# A minibinder against a Lokiarchaeota Roadblock/LAMTOR2 protein

A phenylalanine sits between an alanine and a serine on one strand of our target, a Roadblock/LAMTOR2 domain-containing protein from Candidatus Lokiarchaeota. What should a 73-residue minibinder offer such a surface?

The target sequence: MSLNESDAQELSAYLANITSNTELDALALVSREGMRLAFSAVPGYKINPDSLCAMGAVLLQSGEESVAKIGFNKLIEVVLRGKKSFMVISSAGRFFLIGASQVIQDLGKTVTVFRYYAGKIAEIYP

The starting binder: SRADKRRKAGAEADLYLHIFRELQAKKGTPEYKKKMKKFLEKLPEKYRKIIASEVGLDVKDPKAFKKYVKNIQ

Predicted structure:
């Protein structure tokens, strides 16, 4: 993967916009192979960042394969919704985004914001 | 807010560090010198310490970083 300083500024701006428009415990930008490209979390976050990114890659790939096997439209996101917590994994071209929160009320806003910014990233980084 | 706490924790440092490492892997190619120098000259100040640490420079000495950038060959 070949990124330059301009890409870092642009991707960082998208991540900052996501941060300003959501309430998340953790946010990650990840390569399709599961390599962590950017990660932020609240202080004392217990989840290993590389493990979270690898889990996101597996879940996204599994979802993509599943919808393809049954003839559904191309997958855009996976949502893991628990009673009080969630994780959103959104396809973003050659990358994907992960957002995680222990405040379930934030899920709807997170999905909406991720769809917008994952779409913008996908346009530039197919 | 959680957004503020995450901002203070420094989300973007990983991205700049990954780019630095990719450029370092191209050391010795014709494009390395120009791309690395441009990258480091445009690097936001708040991320200079992580790059300095990666290459073993004294992070408390900003002149060490400037010398490193100047000597990119």
């Amino acid at each position: 993967m070949s990124l330059n300083e301009s890409d870092a500024q642009e991707l960082s701006a998208y991540l900052a916009n996501i941060t300003s428009n959501t309430e998340l415990d953790a946010l990650a930008l990840v390569s399709r192979e599961g390599m962590r490209l950017a990660f932020s979390a609240v202080p004392g976050y217990k989840i290993n960042p590389d493990s979270l990114c690898a889990m996101g890659a597996v879940l996204l790939q599994s979802g993509e394969e599943s919808v393809a096997k049954i003839g559904f439209n191309k997958l855009i996101e996976v949502v893991l919704r628990g009673k009080k917590s969630f994780m959103v994994i959104s396809s973003a071209g050659r990358f994907f985004l992960i957002g995680a929160s222990q405040v379930i009320q934030d899920l709807g806003k997170t999905v909406t914001v991720f769809r917008y910014y994952a779409g913008k990233i996908a346009e530039i980084y197919p | 807010s959680r957004a503020d706490k995450r901002r203070k924790a420094g989300a973007e440092a990983d991205l700049y560090l990954h780019i630095f490492r990719e450029l370092q892997a191209k050391k010795g190619t014709p494009e390395y010198k120009k791309k690395m120098k441009k990258f480091l000259e445009k690097l936001p100040e708040k991320y200079r310490k992580i790059i300095a640490s990666e290459v073993g420079l004294d992070v408390k000495d900003p002149k060490a970083f400037k010398k490193y950038v100047k000597n990119i060959q």

Every structure and every change in binding here comes from computation, with nothing measured at the bench. Each step mutates the current lead, the best design so far.

## The binder's first helix and its neighbours

The starting binder has no reliable placement on the target, so its residues have no contacts to cite. Would Glu22Ala+Lys42His, in its first and second helices, make it lose grip? No, the predicted grip stays about the same. The placement remains uncertain, and we keep the starting design.

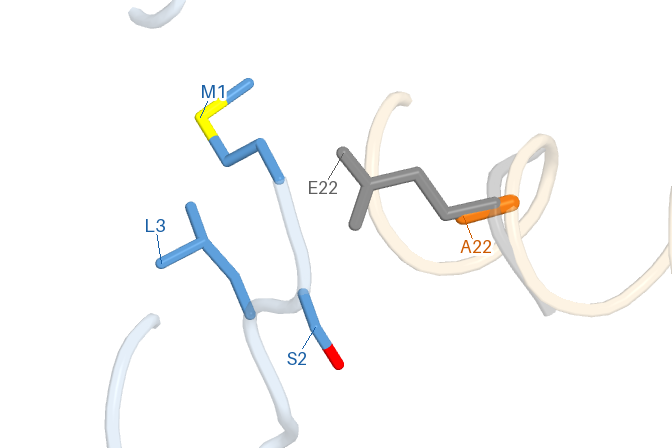
Glu22Ala near target Met1, Ser2 and Leu3, with the old side chain gray, the new one orange and target residues blue. Here and below, any dashes link polar atoms that lie close in one sampled model; the description keeps to bonds found in a majority of the models.

Is Leu15His, midway along the first helix, predicted to strengthen or weaken binding? To weaken it. Histidine is more polar than leucine, but with neither design confidently placed, contacts cannot tell us why.

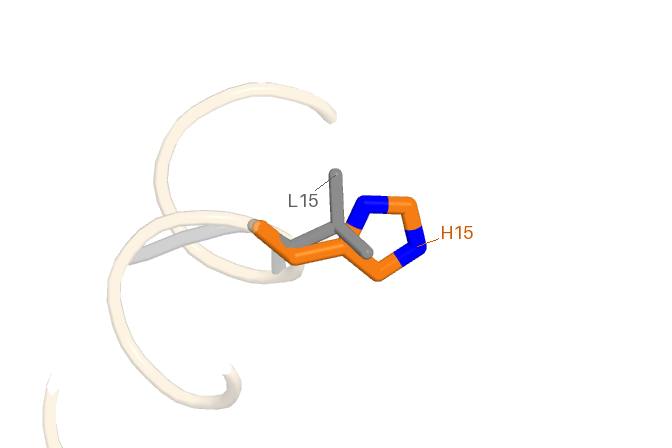
Leu15His, with the old binder overlaid on the new pose and no target residue near enough to draw.

Is binding enhanced by Arg2Phe+Ala9Lys, earlier in that helix? No, predicted binding is essentially unaltered. The binder still has no settled position, and the lead stands.

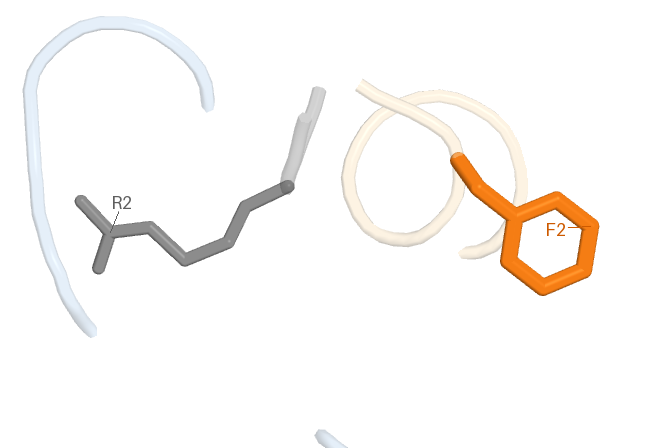
Arg2Phe, with the old binder overlaid on the new pose and no target residue within drawing range.

Would Ala11Leu+Glu22Asp, both in the first helix, cost the binder grip? No, the modelled grip tightens, and this becomes the current lead. A definite pose appears: binder Leu11 rests against target Leu15, Ala38, Phe39 and Ser40, while binder Asp22 hydrogen-bonds to target Ser2. Leucine plausibly fills space that alanine cannot, though this step does not separate the two mutations.

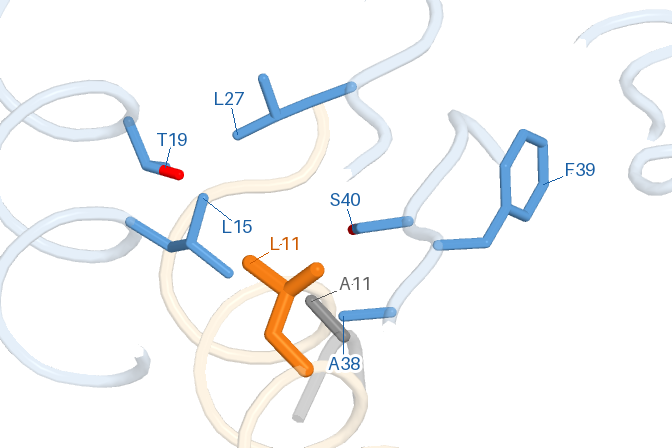
Ala11Leu among target Leu15, Thr19, Leu27, Ala38, Phe39 and Ser40.

Binder Arg2 now hydrogen-bonds to target Glu23, touches Val42 and forms salt bridges with Asp25 and Asp106; binder Ala52, in the third helix, has no stable contact. Should Arg2Leu+Ala52Leu strengthen or weaken binding? It is predicted to strengthen it, and both mutations carry forward. Neither leucine touches the target consistently, the pose shifts, and binder Phe39 leaves target Glu5. The contacts do not explain the gain.

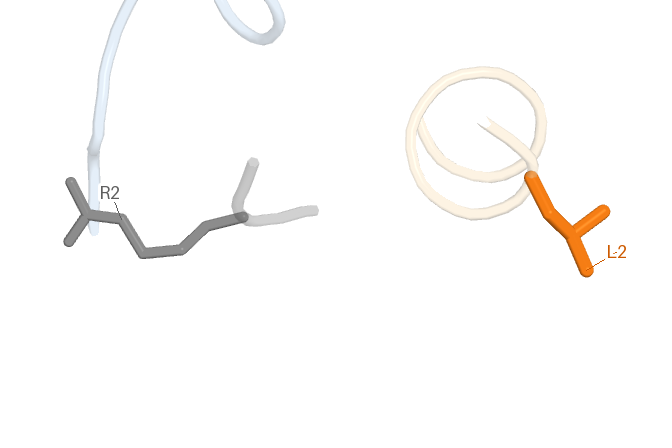
Arg2Leu, with the old binder overlaid on the new pose and no target residue close enough to show.

## The target's N-terminus, helix and strand

Binder Ile19 lies against target Leu3 and Asn4, and binder Pro44, in a loop, grazes target Glu5. Does Ile19Thr+Pro44Arg enhance binding? No, predicted binding is greatly diminished. The binder loses its defined pose. Threonine may be too polar beside the target's leucine, or the loop may need its rigid proline.

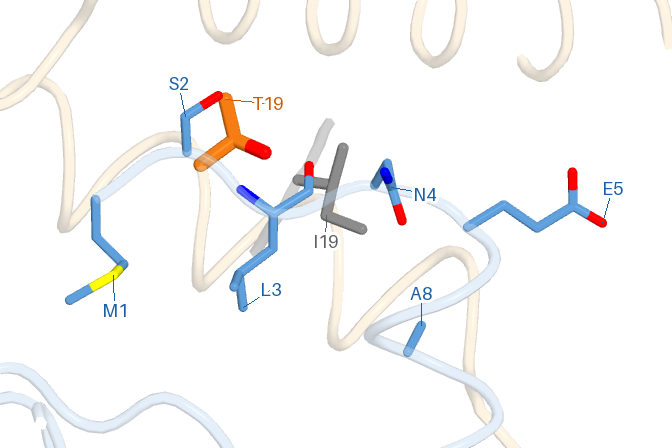
Ile19Thr, overlaid on the earlier pose, beside target Leu3, Asn4, Glu5 and Ala8.

Binder Leu11 covers target Leu15 and strand residues 38 to 40, while binder Lys42 brushes target Glu5. Would Leu11Phe+Lys42Tyr loosen the grip? No, the computed grip is much the same, so the lead stays. Binder Phe11 keeps target Leu15 and Ser40 but trades Ala38 and Phe39 for Ser12 and Ala16, and the tyrosine only skims Glu5. The patch seems to tolerate a larger nonpolar group.

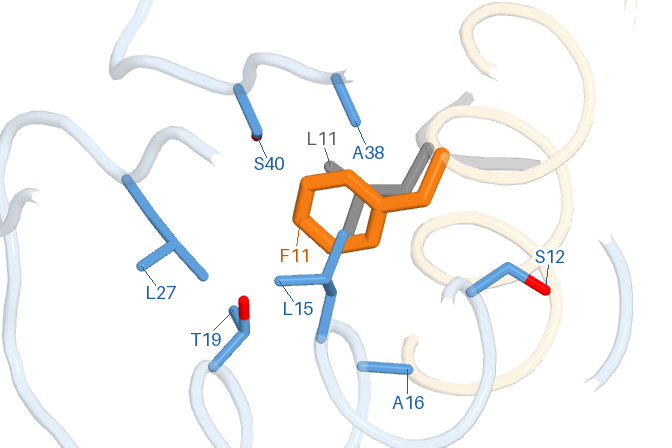
Leu11Phe beside target Ser12, Leu15, Ala16 and Ser40.

Now take Asp4Arg+Leu11Pro, which replaces that same leucine and an aspartate in faint contact with target Ser20. Stronger or weaker? The prediction is weaker, and the pair is dropped. The pose shifts, the arginine finds no lasting partner, and the proline touches only target Ser40. Proline covers less surface and tends to bend helices, so it is a likely contributor.

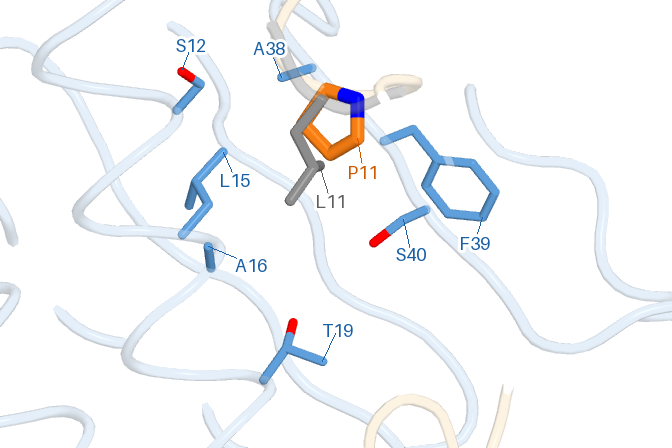
Leu11Pro near target Leu15, Ala38, Phe39 and Ser40.

Binder Lys8 leans on Ala13 and Ala16 of the target's helix, and binder Ile19 on target Leu3 and Asn4. Is binding enhanced by Lys8Arg+Ile19Gln? No, it is predicted to fall sharply, and no reliable pose survives. A polar residue at position 19 again accompanies a collapse, although the arginine could also be responsible.

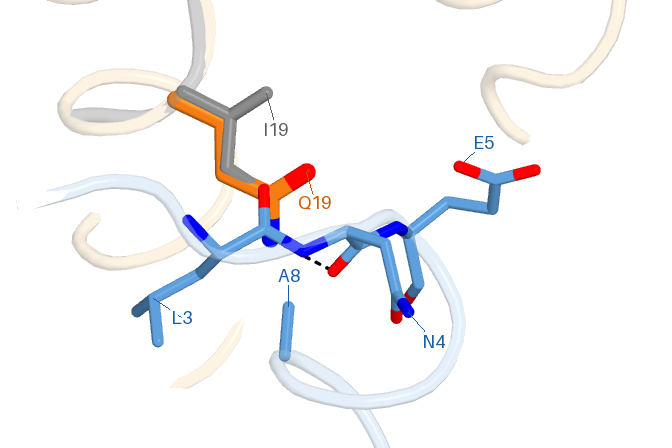
Ile19Gln near target Leu3, Asn4, Glu5 and Ala8.

Binder Gly10 makes no steady contact. Would Gly10Val loosen the binder's hold? No, the predicted hold tightens, and valine joins the lead. It touches target Ser40, while binder Asp4 and Lys8 reach target Thr19 and Lys8 hydrogen-bonds to target Ser20. Replacing a flexible glycine may steady the helix as well as adding surface.

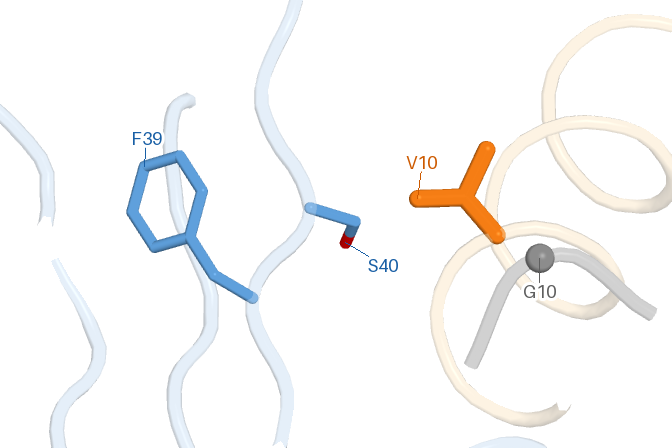
Gly10Val beside target Phe39 and Ser40.

So binder Lys8 now meets target Ala16, Thr19 and Ser20, with binder Leu11 still on its patch. Is Lys8Arg+Leu11Asn predicted to strengthen or weaken binding? To weaken it greatly. The binder shifts: Arg8 makes backbone hydrogen bonds with target Ser40 and Ala41, and Asn11 with target Phe39, but binder Asp14 loses the strand. The new bonds apparently cannot replace the lost nonpolar packing, though either mutation may be at fault.

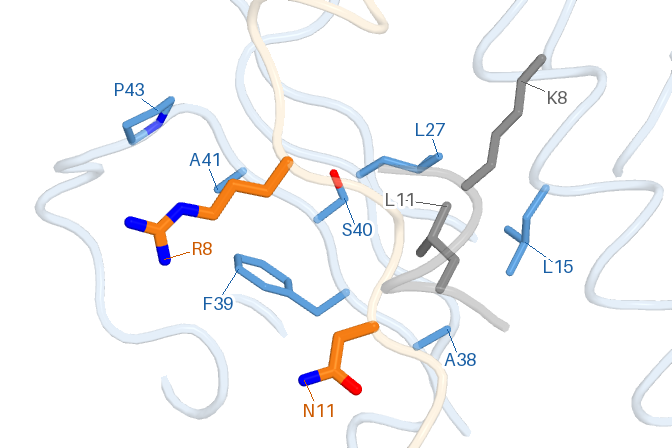
Leu11Asn+Lys8Arg near target Leu15, Ala38, Phe39, Ser40 and Ala41.

Binder Asp22 by now only grazes target Met1 and Ser2. Does Asp22Glu, restoring the original residue, enhance binding? Yes, in the model it does, and we keep it. The glutamate just reaches target Leu3, and binder Val10 loses target Ser40. Such slight contact explains little; glutamate's greater liking for helices may help.

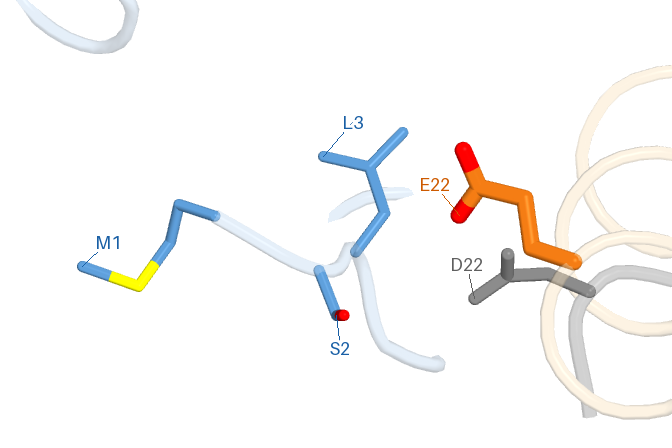
Asp22Glu beside target Met1, Ser2 and Leu3.

## Along the middle of the interface

Binder Asp14 sits on target Ala38 and hydrogen-bonds to the backbone of target Phe39, while binder Lys42 forms a salt bridge with target Glu5. Would Asp14Met+Lys42Thr lose grip? Yes, the predicted grip loosens drastically, leaving no dependable pose. Methionine is a poor hydrogen-bond acceptor and threonine has no charge, so two polar anchors probably go at once.

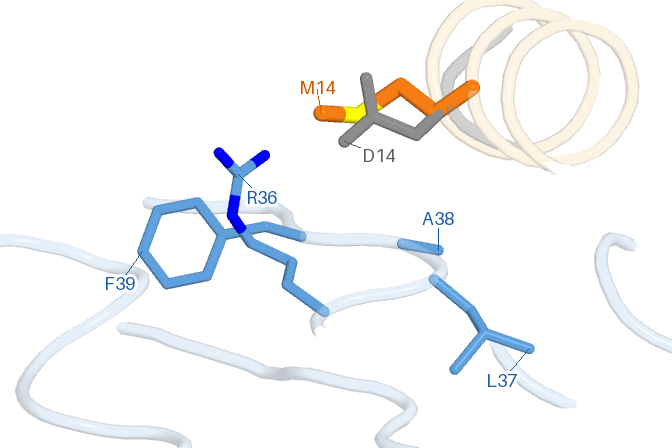
Asp14Met along target Arg36, Leu37, Ala38 and Phe39.

Binder Glu12 rests on target Ser12. Will Glu12Asn strengthen or weaken binding? It is predicted to weaken it severely. The asparagine hardly reaches the serine, though binder Asp14 gains a salt bridge with target Arg36. The contacts alone do not account for so large a drop; lost charge or asparagine's poor fit in helices might.

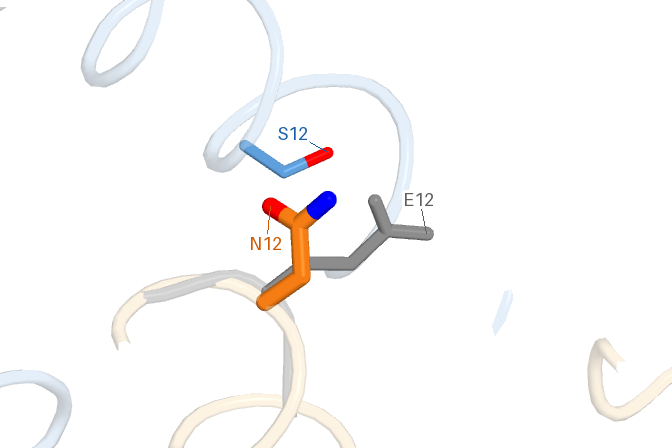
Glu12Asn opposite target Ser12.

Binder Leu15 nestles among target Ala8, Leu11, Ser12, Leu37 and Ala38. Is binding enhanced by Leu15Tyr? No, computed binding is heavily diminished, and the pose becomes uncertain. This hollow between helix and strand probably cannot take a bulky ring with a polar group, which would also fit the earlier histidine result.

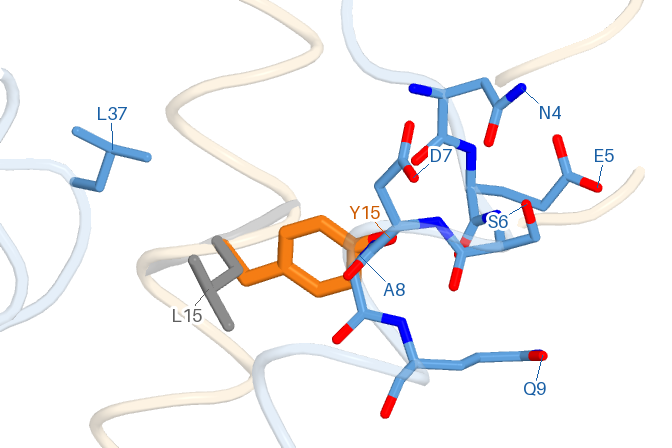
Leu15Tyr, overlaid on the earlier pose, near target Glu5, Ala8, Gln9 and Leu37.

That leucine remains in its hollow, and binder Ile19 touches target Leu3, Asn4 and Ala8. Would Leu15Ile+Ile19Val loosen the grip? No, the predicted grip tightens, and the pair is kept. Binder Ile15 trades target Ser12 for target Leu15, binder Val19 retains target Leu3 and Asn4, and binder Tyr16 gains a hydrogen bond to target Glu5. Compact branched side chains may seat the helix better, but we cannot divide the credit.

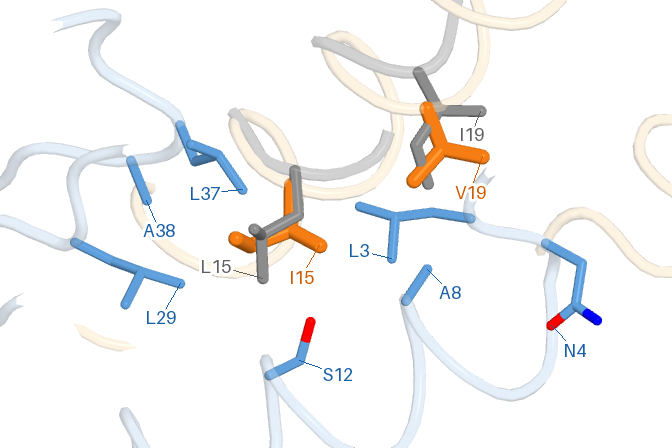
Leu15Ile+Ile19Val among target Leu3, Asn4, Ala8, Leu29, Leu37 and Ala38.

## The interface as a whole

That design is the best overall, with a confidently modelled interface and far better predicted binding than the start. It carries Arg2Leu+Gly10Val+Ala11Leu+Leu15Ile+Ile19Val+Ala52Leu.

Its sequence: SLADKRRKAVLEADIYLHVFRELQAKKGTPEYKKKMKKFLEKLPEKYRKIILSEVGLDVKDPKAFKKYVKNIQ

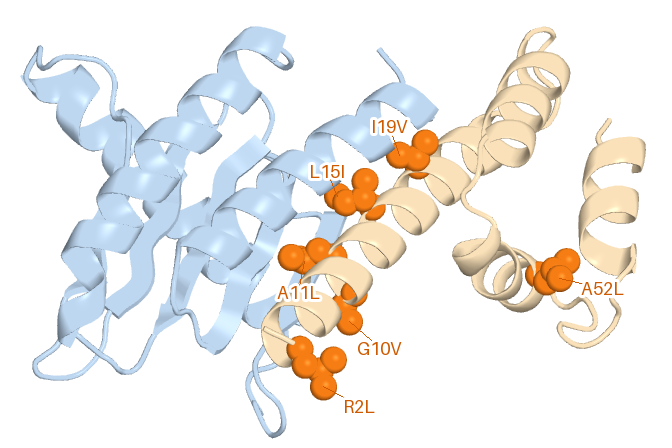
The final complex, with the target pale blue, the binder pale orange and side chains that differ from the start as orange spheres.

What, then, does this target want? The predictions favor one helix presenting a nonpolar stripe: leucine at binder position 11 over target Leu15 and Ala38 to Ser40, with phenylalanine apparently tolerated; isoleucine at 15 between target Ala8, Leu11 and Leu37; and valine at 19 against target Leu3 and Asn4.

Around that stripe, they favor binder Asp14 bonded to the target's Phe39 backbone, Glu12 opposite target Ser12, Lys8 reaching target Ser20, Glu22 at the target's N-terminus and Lys42 near target Glu5, with valine over glycine at binder position 10.

On the binder, single mutations argue against tyrosine at 15, asparagine at 12 and, less securely, histidine at 15. Proline or asparagine at 11, polar residues at 19, arginine at 8 and the loss of Asp14 or Lys42 also look unfavorable, though these were only tried in pairs.